Designing a minibinder against cerato-platanin

The target is cerato-platanin from Polyporaceae, possibly a single domain of the protein.

Target sequence: MPIHTVSRVLLAAGFTATALSAASQAGFAGGGHGPVVISRNISVSYDPVYDNGATPLSKVACSGGSNGLMAKGYTDFASIPTFPYIGSADIVEGYNSTRCGECWELKYEAPTVKDVIYLIVVDAAEKGWTISTPAMNDLTYGEGEELGRVNAVARLMPQSYCGM

Starting binder sequence: MTVAELYAKINAREEAAIAKAVREAGPVSKKPEKEVRRKARRAFILSEEYKEYKRQFAEILREQYERNQ

In silico complex, binder last:
């Protein structure tokens, strides 16, 4: 029984040093190999705390450590290339997370209009994602402020989409 | 031009569109000002002008990535 054919399946995704190569060599949703675009259904809300470009990165989880944004030379929210398109994500488990600085596409599923935004995750969250007010307005054509929270599809993107 | 600079321009244009809509509604409008502002913001976000700004965002980000390689 040729049970080890699958053993040549490439390595699973490790985010940091191998995030891109792991996506190209590691397993995917359902196991396997090759690059995989990770897609998730998420809940998105907004918080004006992410609107202020002068906020130092030391105030968020993706601050220090080898995986943090300060190690990459960023200092405050305005220094992030996609600002004000930044936020917290529940895939970031805390300080020094390997998910810090990931570029994500968010897509709001509206019946008559669709919009996507690209953002950099800078902070941890326990449940759901929280983004800046301008990002929420762009994502939802201004409806999100009144709704408070919407459902969206988040898709991991190459960092080039976010200028990083 | 940076994304922050483009965003500042877009925000100024959005605020101008909202202010214009509020002025045109006038003080005796039957609609609450909040609703006038929300509709104006939505119309601006759906406009061809705004779509062009989003394309410019993408261009600026791509160029920044290439410069930082």
């Amino acid at each position: 029984m040729p049970i080890h054919t699958v053993s040549r399946v490439l390595l699973a995704a490790g985010f940091t040093a191998t995030a891109l190569s792991a996506a190209s060599q590691a397993g995917f949703a359902g196991g396997g190999h090759g690059p995989v675009v990770i897609s998730r259904n998420i809940s998105v809300s907004y918080d004006p705390v992410y609107d202020n470009g002068a906020t130092p990165l030391s105030k968020v989880a993706c601050s220090g450590g080898s995986n943090g944004l300060m190690a990459k030379g960023y200092t405050d929210f305005a220094s992030i290339p996609t600002f004000p398109y930044i936020g917290s994500a529940d895939i970031v488990e805390g300080y020094n997370s390997t998910r810090c600085g990931e570029c994500w596409e968010l897509k709001y599923e509206a019946p008559t209009v669709k919009d996507v935004i690209y953002l950099i995750v800078v902070d941890a969250a326990e449940k759901g994602w929280t983004i800046s007010t301008p990002a929420m307005n762009d994502l939802t054509y201004g409806e999100g402020e009144e709704l408070g929270r919407v459902n969206a599809v988040a898709r991991l993107m190459p960092q080039s989409y976010c200028g990083m | 031009m940076t994304v922050a600079e483009l965003y500042a321009k877009i925000n100024a244009r959005e605020e101008a569109a909202i202010a214009k809509a509020v002025r045109e509604a006038g003080p005796v409008s039957k609609k609450p000002e909040k609703e006038v502002r929300r509709k104006a913001r939505r119309a601006f976000i759906l406009s061809e002008e705004y779509k062009e700004y989003k394309r410019q965002f993408a261009e600026i980000l791509r160029e920044q990535y290439e410069r930082n390689q």

Every structure and binding outcome below comes from a computer prediction, and none has been measured.

Problem: In round 1, what happens when the binder takes R41Y in its second helix and R62H in its third?

Solution: The double mutant is a poorer predicted binder, so the starting design remains the baseline. Arg41 rests against the target's Asn137, and Tyr41 keeps that contact while reaching Tyr141 and Gly142. His62 grazes the target's Ser160, where Arg62 had no stable partner. Nearby, the binder's Ile45 loses Asn137 and its Tyr50 stops packing against Asp138. The new ring may disturb its neighbors, but the two mutations cannot be judged separately.

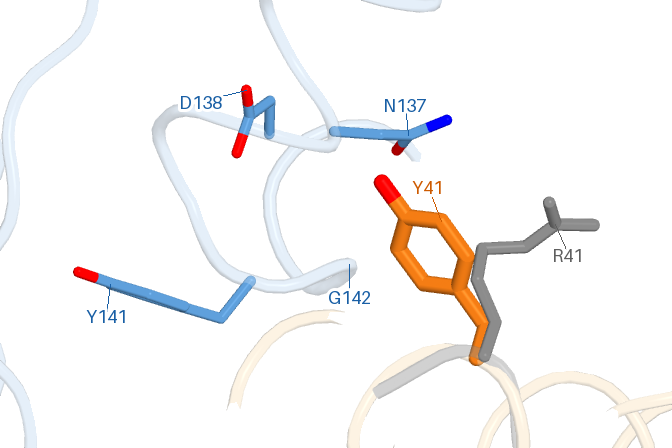
R41Y beside target Asn137, Asp138, Tyr141 and Gly142, with the old binder overlaid on the new pose, the old side chain gray, the new one orange and target residues blue. Here and below, any dashes link polar atoms that lie close in one sampled model; the text follows the consensus of the predictions, so the two can differ.

Problem: Round 2 puts an aromatic ring in the second helix. How does I45F fare?

Solution: It is predicted to be harmful and is dropped. Ile45 lies against the target's Asn137 and Tyr141. Phenylalanine touches these along with Asp138 and Gly142, and the binder shifts on the target. The ring probably fits only by displacing a pose that suits the more compact isoleucine.

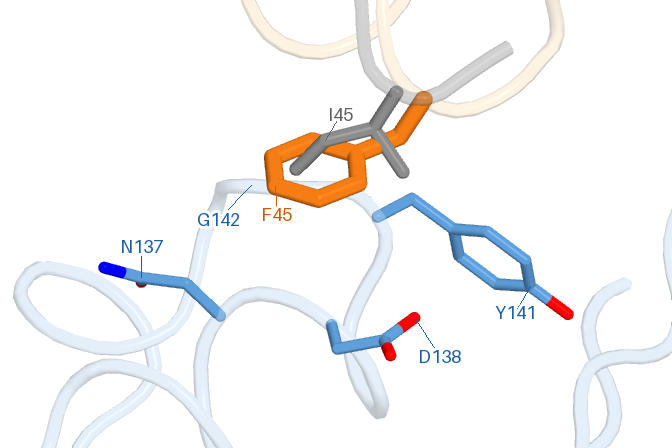
I45F with target Asn137, Asp138, Tyr141 and Gly142.

Problem: What do R38Y and Y65T do together in round 3?

Solution: They make a far poorer predicted binder, and the baseline stands. Arg38, in the second helix, forms a salt bridge with the target's Glu146. Tyr65, late in the third, covers the target's Ser160, Gly163 and Met164. The mutant cannot be placed reliably, so there are no new contacts to read. Losing a charge pair and a broad ring at once is a plausible cause, though either could dominate.

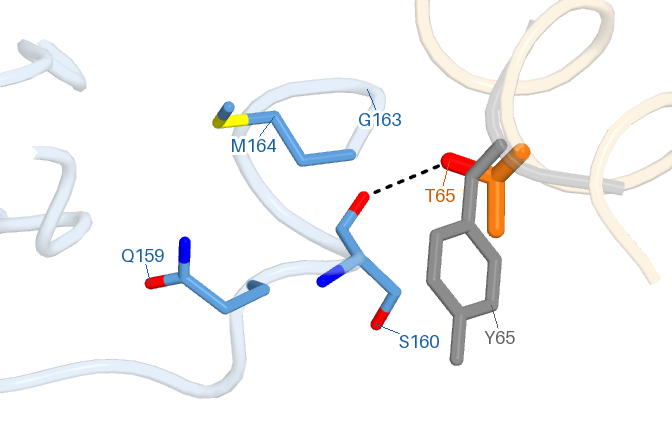
Y65T with target Gln159, Ser160, Gly163 and Met164.

Problem: Round 4 places a proline in the first helix. What comes of A12P?

Solution: The mutation is predicted to be helpful, and this design becomes the baseline. Neither alanine nor proline has a lasting contact with the target. Elsewhere, the binder's Tyr53 gains a hydrogen bond to the target's Tyr85, while its Leu46 lets go of Val113. Proline tends to bend helices, so it may act indirectly by adjusting how the binder sits.

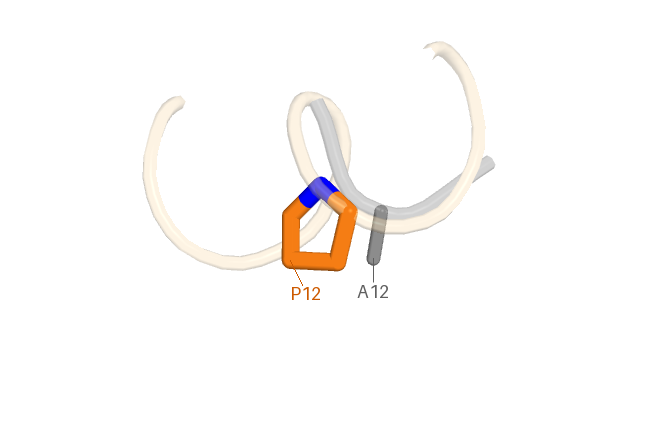
A12P, with no target residue close enough to draw.

Problem: Round 5 shortens a hydrophobic side chain in the second helix. What is the effect of L46V?

Solution: Predicted binding is much poorer, and Leu46 stays. Both leucine and valine touch the target's Tyr141, but the binder's Lys54 loses its salt bridge to Asp115 and its packing against Asp138. Valine is shorter, branches next to the backbone and is less suited to a helix, which may unsettle the residues around it.

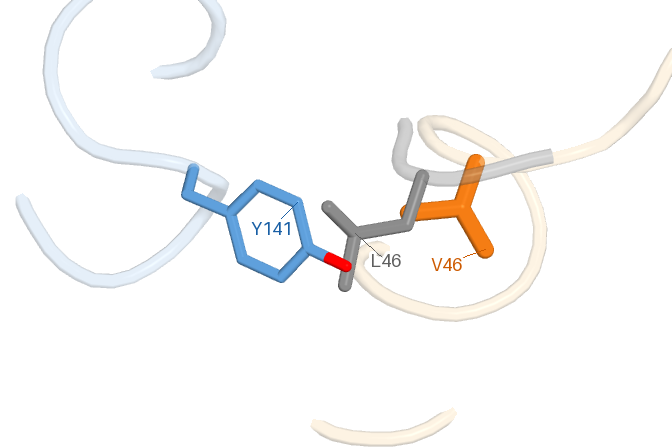
L46V with target Tyr141.

Problem: In round 6, Y7F removes a hydroxyl group from the first helix. Does it matter?

Solution: The change is predicted to be harmless but brings no clear gain, so the baseline keeps Tyr7. Either ring lies against the target's Pro84 and Pro134. Prolines pack well on aromatic faces, and the ring appears to do the work here without the hydroxyl.

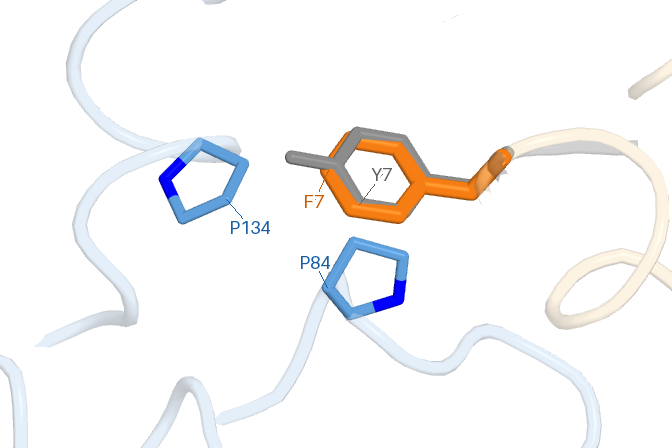
Y7F with target Pro84 and Pro134.

Problem: Round 7 exchanges two neighboring isomers. How do I45L and L46I turn out?

Solution: The result is a poorer predicted binder and is set aside. Leu45 meets the target's Asn137 and Tyr141 just as isoleucine does, and position 46 still meets Tyr141. The contacts do not explain the loss. Side-chain branching may matter, but this round cannot say at which position.

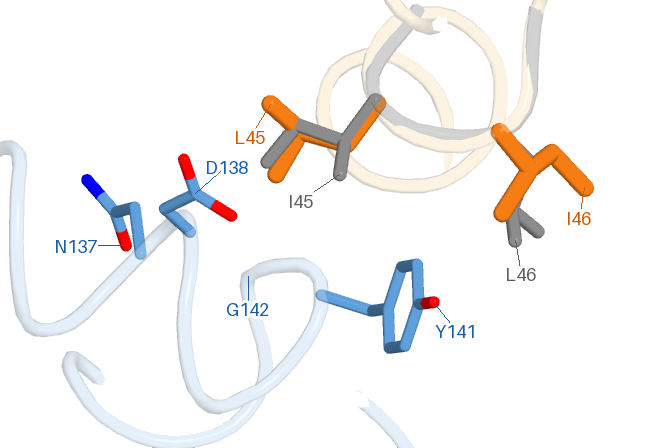
I45L and L46I with target Asn137, Asp138, Tyr141 and Gly142.

Problem: What follows from E15Q in the first helix and E35D in the second, the pair in round 8?

Solution: Together they are predicted to be harmful, and neither is kept. Position 15 has no regular target partner before or after. Glu35 has none in the baseline either, but Asp35 ends up near the target's Glu146. Repulsion between the two negative charges could contribute, although the effect of E15Q is not separated from it.

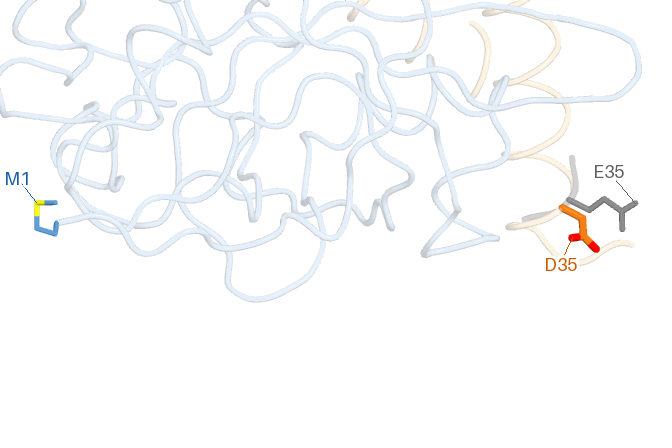
E35D with target Met1.

Problem: Round 9 pairs E35D with P32D, also in the second helix. What does this combination do?

Solution: It gives a better predicted binder, and both mutations join A12P in the baseline. Neither position holds a stable target contact before or after, and this time Asp35 is not seen close to Glu146. Aspartate often suits the start of a helix, so the benefit may lie in the binder's own fold. The contacts offer no explanation, and neither mutation can take the credit alone.

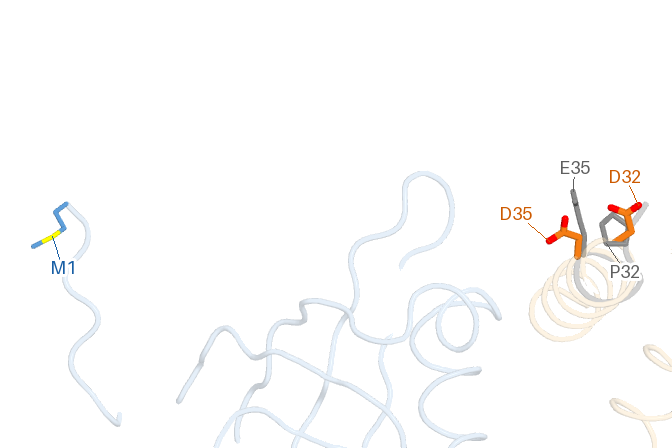
E35D and P32D with target Met1.

Problem: Round 10 changes position 41 by itself. How does R41V do?

Solution: This is a much poorer predicted binder, so Arg41 remains. Valine keeps the contact with the target's Asn137 and adds Gly142, yet the binder's Lys54 loses its salt bridge to Asp115. Like the tyrosine of round 1, valine removes a long, positively charged side chain beside an acidic stretch of the target. That charge may matter even without a steady salt bridge.

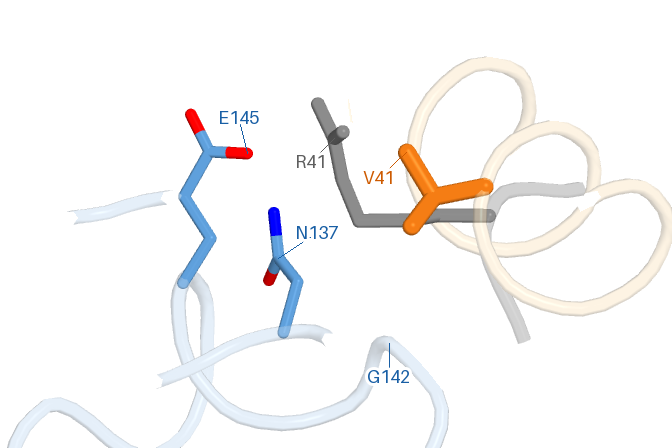
R41V with target Asn137, Gly142 and Glu145.

Problem: In round 11, what does Y65I do to the end of the third helix?

Solution: It is predicted to be harmful and goes no further. Tyr65 spans the target's Ser160, Gly163 and Met164, whereas isoleucine touches Tyr161 instead. The binder's Leu61 also leaves Pro81, Thr82 and Gly163 and picks up Tyr118. New contacts from the first helix apparently do not compensate. A broad ring seems to hold this end in place better than a smaller hydrophobic group.

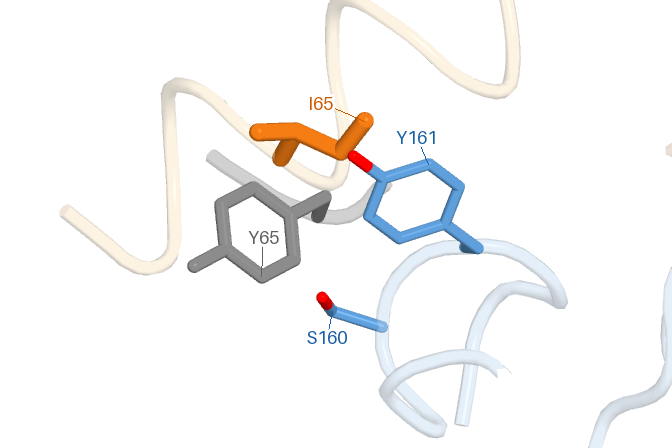
Y65I with target Ser160 and Tyr161, the old binder overlaid on the new pose.

Problem: Round 12 tries I45L with no accompanying mutation. What happens?

Solution: Leucine makes a poorer predicted binder, and Ile45 is retained. The target's Asn137 and Tyr141 are still contacted, but the binder's Arg42 loses a hydrogen bond to the Tyr141 backbone. Since the two side chains are the same size, the site appears to prefer isoleucine's shape. This mutation could account for some of the loss in round 7.

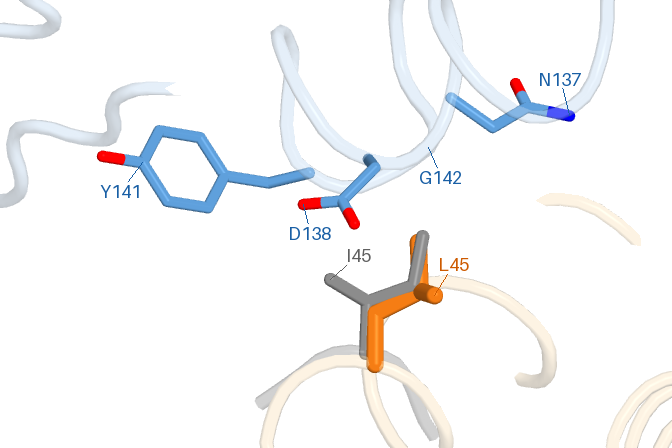
I45L with target Asn137, Asp138, Tyr141 and Gly142.

Problem: Round 13 replaces a ring in the third helix with a polar amide. What is the outcome of F57Q?

Solution: The mutant is a better predicted binder and becomes the baseline. Phe57 packs against the target's Tyr85, while glutamine only brushes it. Farther along, the binder's Tyr65 gains contact with Gln159. A slimmer, flexible side chain may let the helix settle more comfortably, which would mean the ring contact was worth less than it looked.

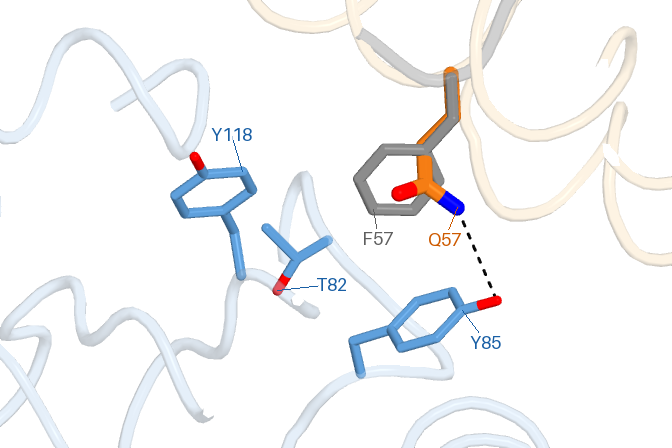
F57Q with target Thr82, Tyr85 and Tyr118.

Problem: How does the binder respond to I45Y and L46I in round 14?

Solution: The pair is predicted to be harmful, leaving the baseline unchanged. Tyr45 extends beyond the target's Asn137 and Tyr141 to Asp138 and Gly142, as phenylalanine did. Leu46 touches the target's Val113 in this baseline, and Ile46 has no lasting partner. Either extra bulk at 45 or the lost contact at 46 could be responsible.

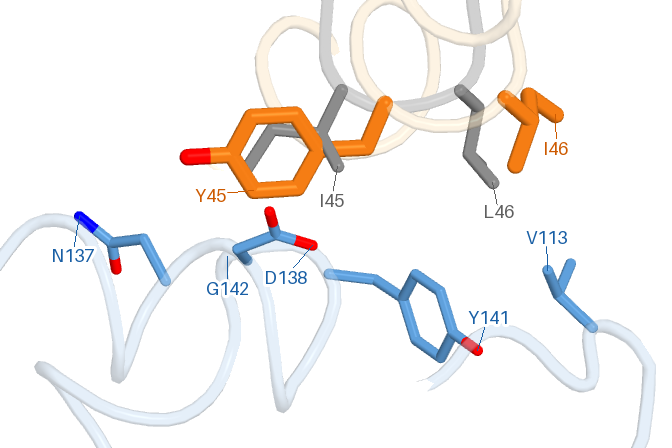
I45Y and L46I with target Val113, Asn137, Asp138, Tyr141 and Gly142.

Problem: Round 15 brings glutamine to the end of the third helix. What does Y65Q do?

Solution: It yields a poorer predicted binder, so Tyr65 stays. Glutamine gives up the target's Gln159, Ser160, Gly163 and Met164 for Tyr161, and the pose moves. The binder's Thr2 and Val3 find new contacts around Pro81, but its Ala4 loses a backbone hydrogen bond to Phe83 and its Arg38 loses a salt bridge to Glu143. Polar and hydrophobic replacements both fall short, which points to the ring's size and flat shape.

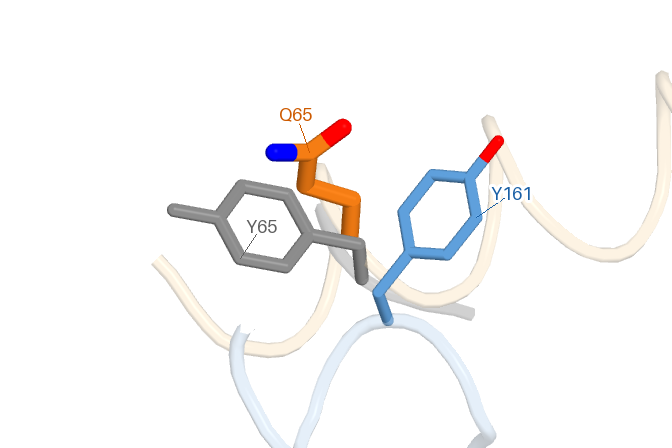
Y65Q with target Tyr161, the old binder overlaid on the new pose.

Problem: Round 16 enlarges a ring in the third helix. What is the effect of Y50W?

Solution: It is predicted to be roughly neutral, and the baseline keeps Tyr50. Tyrosine both packs against the target's Asp138 and donates a hydrogen bond to it. Tryptophan keeps only the packing, while the binder's Arg41 gains a salt bridge to Glu145. The loss and gain may offset each other.

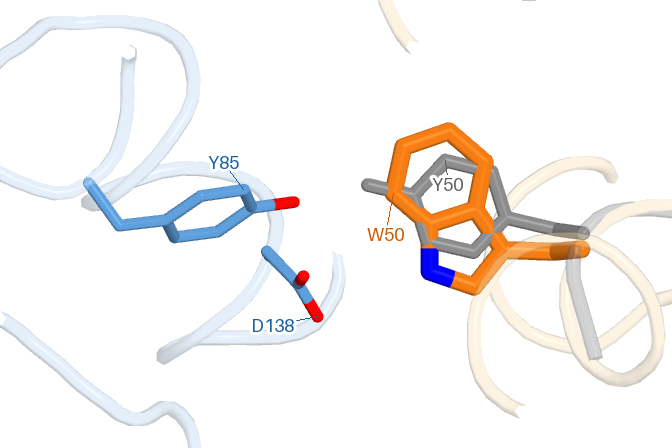
Y50W with target Tyr85 and Asp138.

The best design is the baseline from round 13, carrying A12P, P32D, E35D and F57Q. It is a far better predicted binder than the starting design, and its interface is modelled with confidence.

Final binder sequence: MTVAELYAKINPREEAAIAKAVREAGPVSKKDEKDVRRKARRAFILSEEYKEYKRQQAEILREQYERNQ

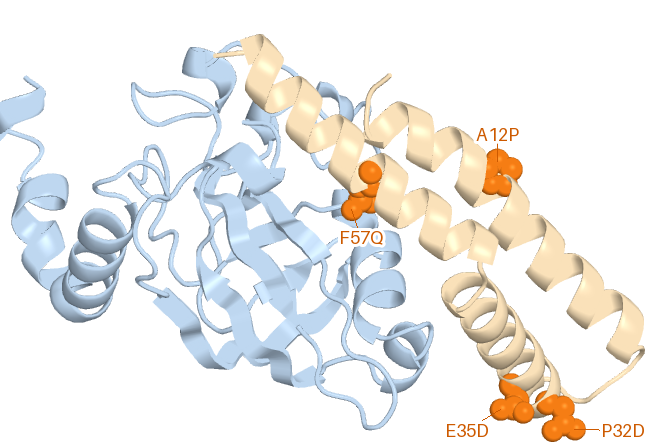
The final complex, with the target pale blue, the binder pale orange and side chains that differ from the start shown as orange spheres.

Against this target, the predictions favor positive charge facing the acidic residues. The binder's Arg38 pairs with Glu143 and Glu146, its Arg41 lies over Asn137 and Gly142, and its Lys54 pairs with Asp138 while hydrogen bonding to the Val116 backbone. Around the target's Tyr141 and Val113, they favor exact aliphatic shapes, with isoleucine at binder position 45 and leucine at 46.

Aromatic rings suit binder position 7, against the target's Pro84 and Pro134, and position 50, against Asp138, and both tolerate a different ring. Tyrosine is preferred at 65, where it covers the target's C-terminal end alongside Leu61. Near the target's Tyr85, the binder's Tyr53 supplies a hydrogen bond, and glutamine does better than phenylalanine at 57.

The predictions argue against rings or leucine at 45, valine at 41 or 46, and smaller side chains at 65. Touching more target residues is no guarantee of better predicted binding: the mutations carried forward all sit at positions that end up with little or no direct contact, leaving the main interface side chains in place.